# Reading the interface between a minibinder and a germin-like protein

The starting design was an 87-residue minibinder with three helices and a β-strand, docked against a germin-like protein from asterids. All structures and effects on binding described here come from computation rather than experiment.

Target sequence: MARFPALNGQSAVLNFPPGSVNPTHTHPKASKLLLLVGGSLQVGFIDTTNKLFNQTLQTGDMFVFPKGLVHFQYNCDPKDNALAMSAFGSANEGTESFPNSVFNTIIDDEMLAKSFKTDFLTIQKIKTGLSGKI

Starting binder: DFARKFRVRFFGPENTIELLELFINMVEFLENSPEIPEYFKKKFRKLRKKINKDVEKFERDPDSEEIKKVFIKFGREFIEILMEALQ

The binder's strand paired with a target strand: binder R9 and F11 hydrogen-bonded to the backbone at target M62 and V64, and R9 formed a salt bridge with target D61. In helix 1, binder L22, M26 and F29 covered a largely nonpolar patch including target L33, M85 and A87. In helix 3, binder F71, F78, I79 and L82 extended the coverage across target L33, L35 and V37.

Every replacement below is in the binder. Each variant was built from, and compared with, the best design so far, called the template.

## 1. R7K/E28I/L30A/L82V

R7K/E28I/L30A/L82V ranked higher than the start and became the template. In helix 1, A30 largely gave up leucine's contact with target M85, while V82 in helix 3 picked up that residue and kept target V37. Binder S33 and P34 also settled against target F4 and P5. Smaller side chains may have allowed a closer fit, though no replacement was tested alone. K7 still only grazed the target, and position 28 stayed clear of it.

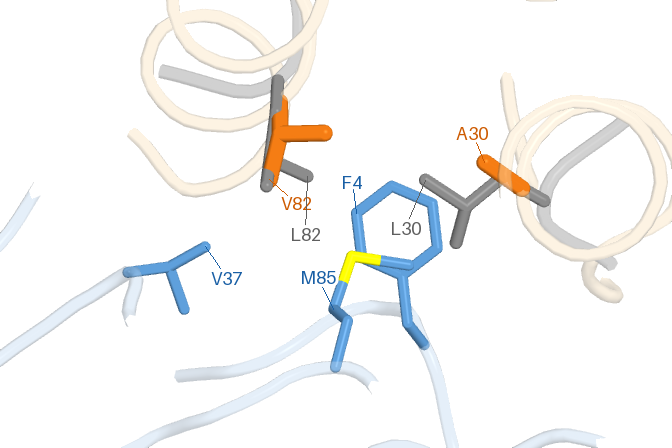
L82V and L30A near target F4, V37 and M85, with old side chains in gray, new ones in orange and target residues in blue. The close-ups each come from a single predicted structure, whose polar contacts are dashed; only those that persist from model to model count as bonds in the text.

## 2. R9I/F10T/M26L

Predicted binding was much weaker with R9I/F10T/M26L, and no reliable pose emerged. Isoleucine could not reproduce the salt bridge from binder R9 to target D61, and threonine offered less surface than F10 had laid on target M62 and V64. These strand changes may have mattered, but their effect could not be separated from that of M26L in helix 1.

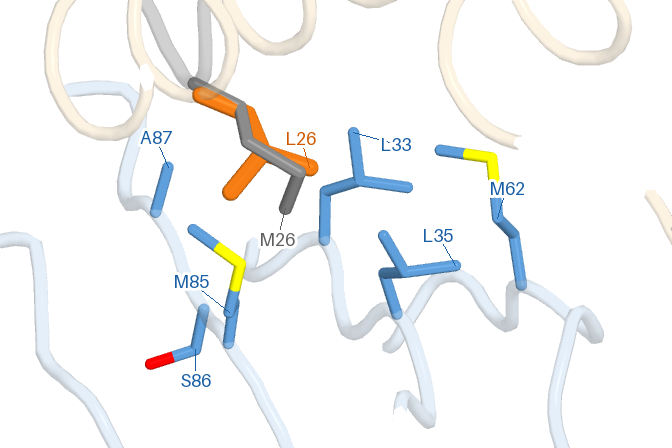
M26L beside target L33, L35, M85 and A87.

## 3. F11P/L22M/A85M

F11P/L22M/A85M ranked far lower, without a dependable docking position. Binder F11 had paired with the backbone of target M62 and V64. Proline lacks an amide hydrogen, so disrupted strand pairing is a plausible cause. The accompanying methionines replaced residues touching target L33 and F88 (binder L22) and target R3 and F4 (binder A85).

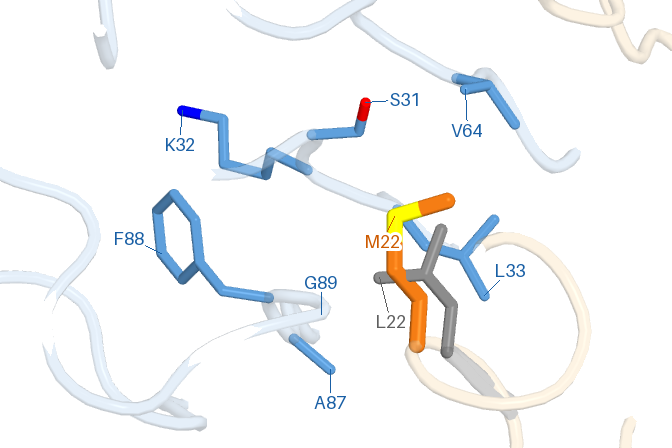
L22M among target S31, L33, V64 and F88.

## 4. P13Q/N25Y/F29W/A30P

P13Q/N25Y/F29W/A30P was predicted to impair binding severely. Q13 lost proline's contacts with target V64 and P66, and Y25 traded a hydrogen bond to the target F88 backbone for contact with G89. W29 moved from target S11 and A12 toward F4 and P5. Its bulk, or a proline inside helix 1, may have disturbed the fit.

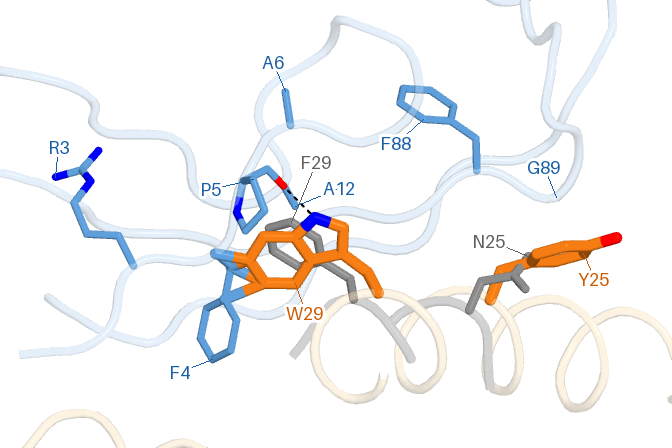
F29W and N25Y with target F4, P5, A12, F88 and G89.

## 5. E18W/L22F/F78W

With E18W/L22F/F78W, the design ranked much lower and could not be placed with confidence. Binder L22 had rested on target L33 and F88, and binder F78 on target L35 and M85, while E18 had no lasting contact. Larger, rigid rings may have crowded surfaces that were already covered.

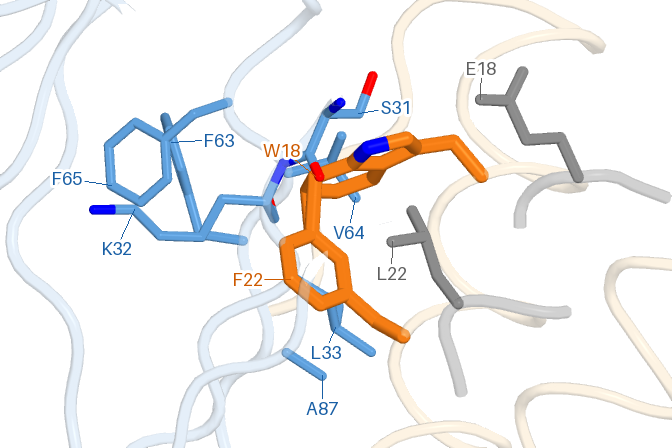
L22F and E18W, laid onto the template's pose, near target S31, L33 and V64.

## 6. F10K/P34I/L86K

F10K/P34I/L86K gave weaker predicted binding and a shifted pose. K10 left target M62 and V64, and neighboring binder R9 lost both its salt bridge and its backbone pairing. I34 let go of target P5, while K86 exchanged packing on target F4 for a hydrogen bond to the target V37 backbone. Charged side chains seemed poor substitutes at these nonpolar contacts.

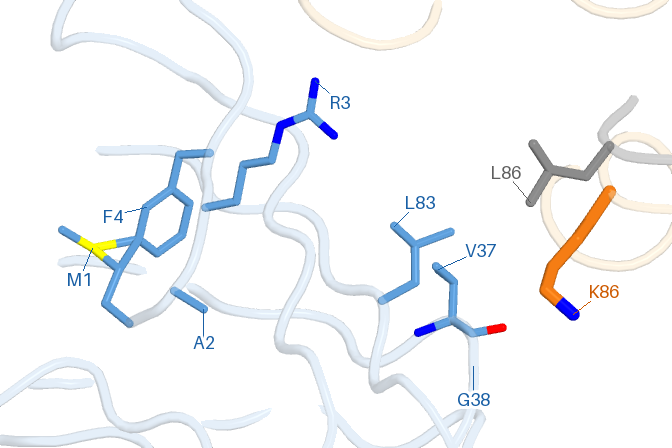
L86K near target R3, F4 and V37.

## 7. V8I/R9T/L22M/F29M

V8I/R9T/L22M/F29M was predicted to improve binding and was carried forward. The pose shifted, and the strand pairing slid by two residues. T9 now paired with target M62 and V64 and hydrogen-bonded to target Q55, while I8 packed on target M62. Binder R4 took over the salt bridge to target D61.

In helix 1, M22 kept target L33 and F88 and added S31, K32, V64 and G89. M29 covered less than phenylalanine had, but retained target S11, A12 and M85. Methionine's flexibility may have suited these uneven surfaces. L22M had also appeared in variant 3, so it did not decide the outcome alone.

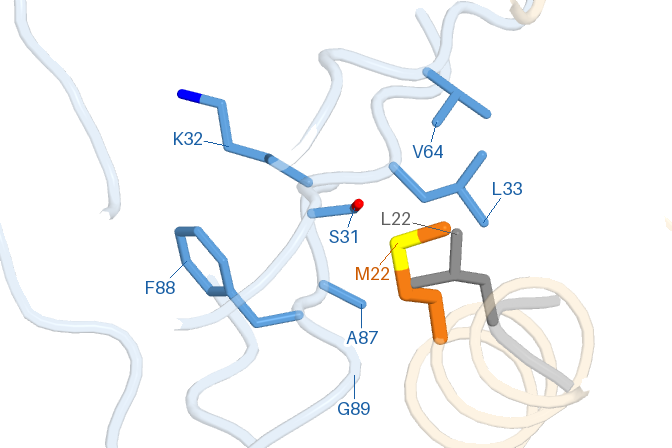
L22M against target S31, K32, L33, V64, F88 and G89.

## 8. K7L/F10D/F71V/F78M

K7L/F10D/F71V/F78M ranked below the new template. The pose moved: L7 lay on target F45 and F63, without lysine's hydrogen bonds to target D61 and M62, and binder R4 lost its salt bridge. D10 left target V64, and V71 touched target M62 instead of L33 and V64. M78 kept target L35 and added M85, which points toward the other replacements as likelier causes.

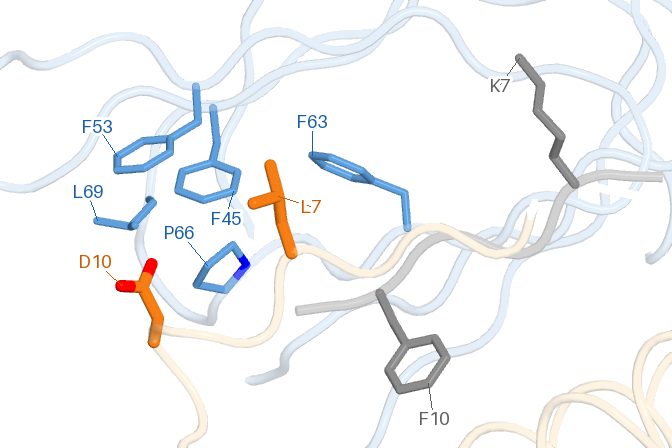
K7L and F10D near target F45, F53 and F63, with the old binder laid onto the new pose.

## 9. F23V/N25Q/M26L

Predicted binding was stronger with F23V/N25Q/M26L, which became the template. V23 mostly withdrew from target L33, and Q25 swapped the hydrogen bond to target F88 for contact with target Q10. L26 released target L34 and L35 but kept L33 and M85 through A87. Leucine is nonpolar and favors helices, which may suit this patch, although the contacts do not clearly explain the gain. Evidently M26L, also present in variant 2, could be accommodated here.

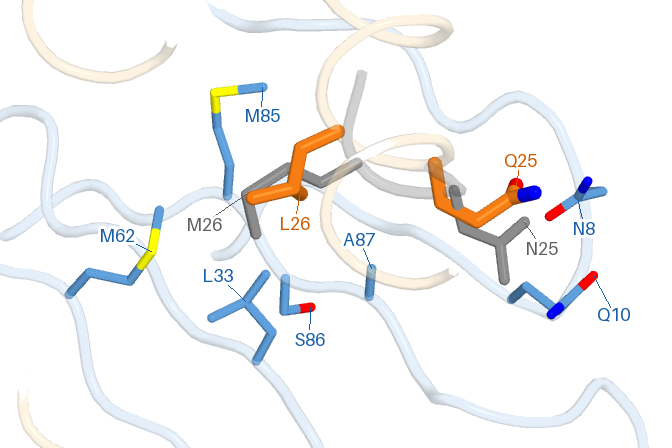
M26L and N25Q with target Q10, L33, M85 and A87.

## 10. R4Q/T9L/M29E

R4Q/T9L/M29E ranked far below the template. Q4 lost arginine's bonds to target T59 and D61, although binder K7 gained a salt bridge to D61. L9 still touched target Q55 and F63, but threonine's side-chain and backbone hydrogen bonds were gone. E29 hydrogen-bonded to target S11 while placing a charge against nonpolar V13 and M85. Any of these could have been costly.

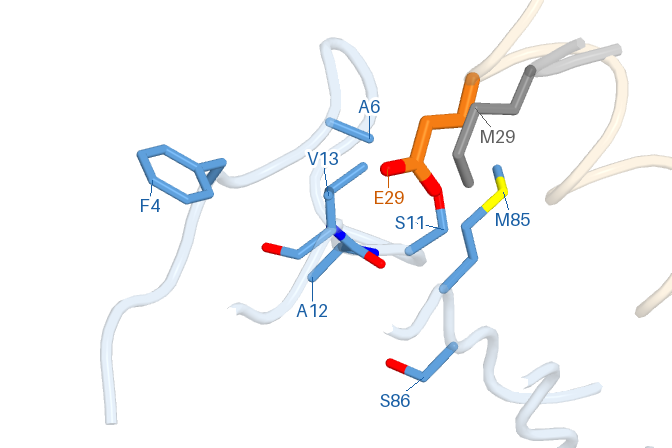
M29E near target S11, A12, V13 and M85.

## 11. K7P/V23L/S33D

A large drop in predicted binding followed K7P/V23L/S33D. P7 lay against target F45 and lost lysine's hydrogen bonds to target D61 and M62, again suggesting that proline interrupted the strand pairing. L23 restored packing on target L33, while D33 put a charge beside the ring of target F4.

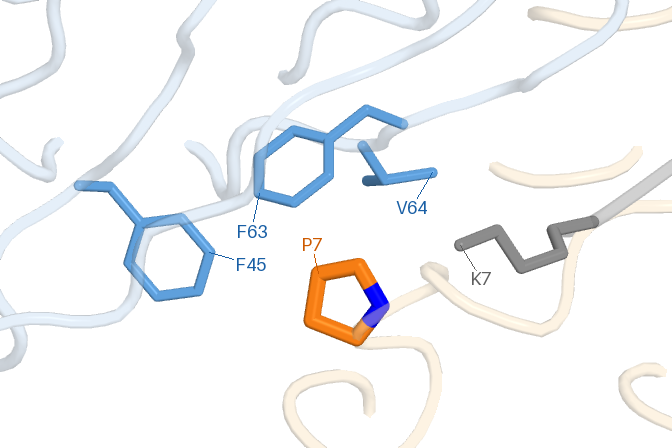
K7P near target F45, F63 and V64, with the old binder laid onto the new pose.

## 12. I17V/I24L/N52A/K73R

I17V/I24L/N52A/K73R ranked about level with the template and was not retained. None of these positions had a lasting contact with the target before or after, which probably explains the tolerance.

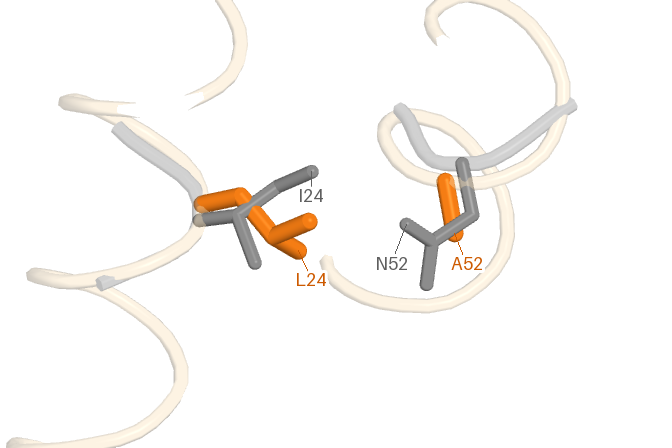
I24L and N52A, with no target residue close enough to draw.

## 13. T9L/E14Q/M22V/G75V

T9L/E14Q/M22V/G75V was predicted to impair binding greatly, leaving the pose uncertain. Leucine removed the hydroxyl from binder T9, which had hydrogen-bonded to target Q55. Short, branched V22 probably could not match methionine's reach from target S31 to G89. Binder E14 and G75 had only brushed target K67 and M62, respectively.

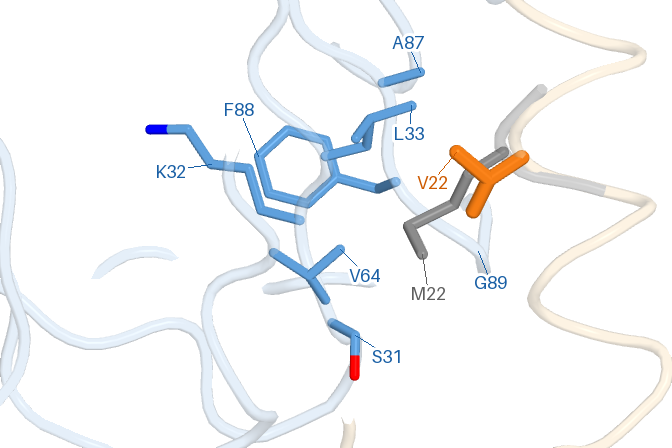
M22V among target S31, L33, A87, F88 and G89.

## 14. R4Q/M22Q/G75Y/L86I

R4Q/M22Q/G75Y/L86I also ranked far lower and yielded no trustworthy pose. Q4 removed the charge that had paired with target D61. Q22 kept roughly methionine's length but brought a polar amide to the site beside target L33. Y75 may have crowded target M62, while I86 reshaped a side chain that had rested on target F4 and V37.

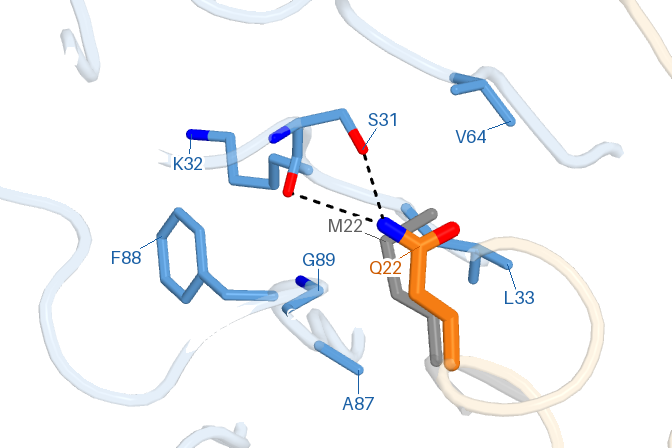
M22Q beside target L33, V64, A87 and F88.

## 15. E14Q/I28F/M29W/G75L

Predicted binding became much weaker with E14Q/I28F/M29W/G75L. F28 lost isoleucine's contact with target L7, and W29 gave up target F4, S11 and A12 to lie on V13 and M85. Q14 made only glancing contacts. L75 gained packing on target L33 and M62, yet every variant enlarging binder G75 fared badly, as did both with W29. Extra bulk at these sites may have hindered close seating.

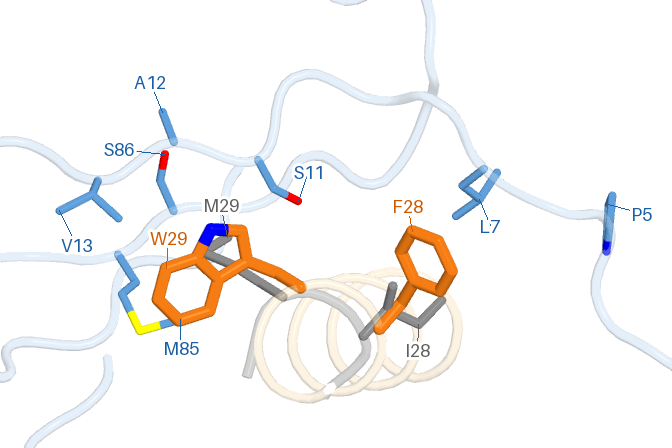
M29W and I28F near target L7, S11, A12, V13 and M85.

## 16. F6Y/A30W/P34I/M83V

F6Y/A30W/P34I/M83V ranked lower. Y6 added target T59 to its contact with G60, W30 reached target M85, and I34 moved from target P5 to R3. The shorter V83 lost target V37 and G60 altogether. That loss, or crowding by W30, may have outweighed the new contacts.

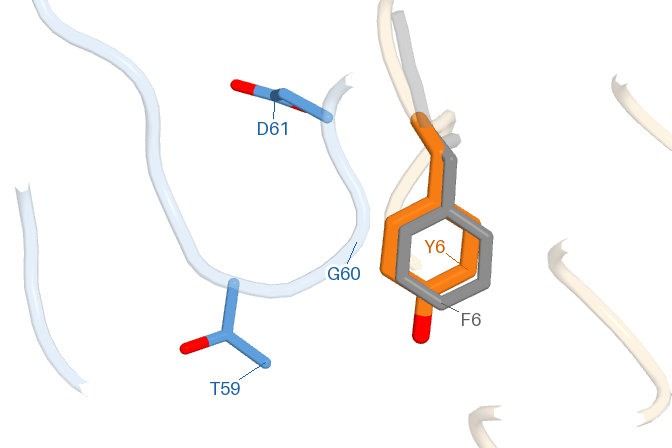
F6Y beside target T59, G60 and D61.

## 17. F2L/E14V/D54K

F2L/E14V/D54K left predicted binding essentially unchanged, and the template was kept. Binder positions 2 and 54 stayed off the interface. Position 14 merely grazed target S31 instead of K67, consistent with a peripheral role.

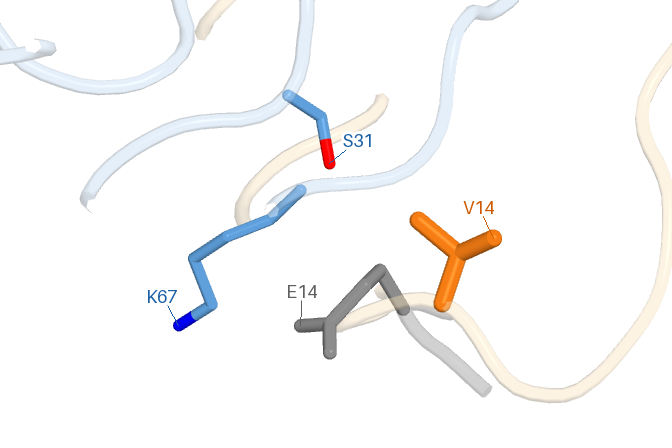
E14V near target S31 and K67.

## 18. K7P/F10T/Q25M/S33D

K7P/F10T/Q25M/S33D was predicted to weaken binding sharply. P7 again lost the pairing with target M62, T10 moved from target V64 to P66, and binder T9 lost its hydrogen bond to target Q55. M25 left target Q10, and D33 left target F4. A new salt bridge from binder K5 to target D61 apparently could not compensate for the displaced strand.

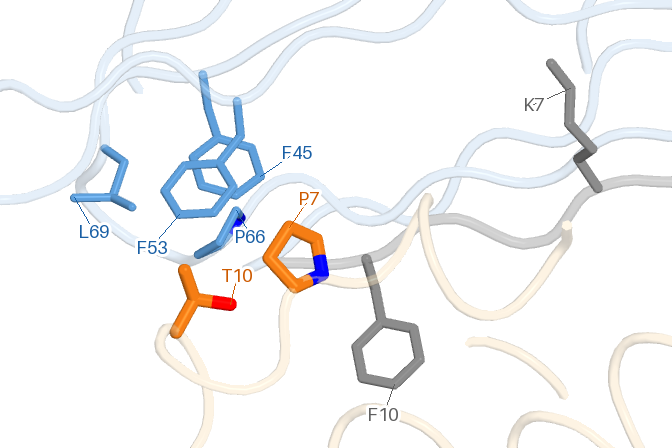
K7P and F10T near target F45, F53 and P66, with the old binder laid onto the new pose.

## The final design

Variant 9 was the best overall, ranking far above the start with a confidently predicted interface. It accumulated R7K/E28I/L30A/L82V, V8I/R9T/L22M/F29M and F23V/N25Q/M26L.

Final binder: DFARKFKITFFGPENTIELLEMVIQLVIMAENSPEIPEYFKKKFRKLRKKINKDVEKFERDPDSEEIKKVFIKFGREFIEIVMEALQ

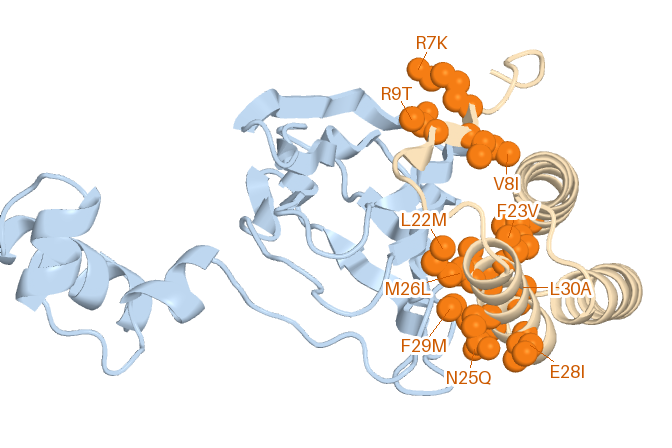
The final complex, with the target in pale blue, the binder in pale orange and side chains that differ from the start as orange spheres.

## What this target wants from a binder

Because replacements came in groups, these preferences are inferences. The predictions favor a strand that pairs with target M62 and V64, here through the backbones of binder K7 and T9. Its supporting side chains were a small polar one at 9 for target Q55, an arginine at 4 for target D61, and nonpolar I8, F10 and F11 on target M62, V64 and F63.

In helix 1, the predictions favor moderately sized nonpolar residues: flexible M22 between target L33 and F88, L26 on target L33 and M85 through A87, and M29 on target A12 and M85, with a small residue at 30. In helix 3, binder F71, F78, I79, M83 and L86 supplied nonpolar cover for target L33, L35 and V37. Binder S33 and P34 lay on target F4 and P5.

The predictions argue against proline in the pairing strand, leucine at binder position 9, polar or charged residues at 10, and short or polar residues at 22. They also disfavor large rings at 22, 29 or 30, a charge at 29 or 33, and enlargement of binder G75. Replacements confined to positions off the interface or at its fringe made little predicted difference.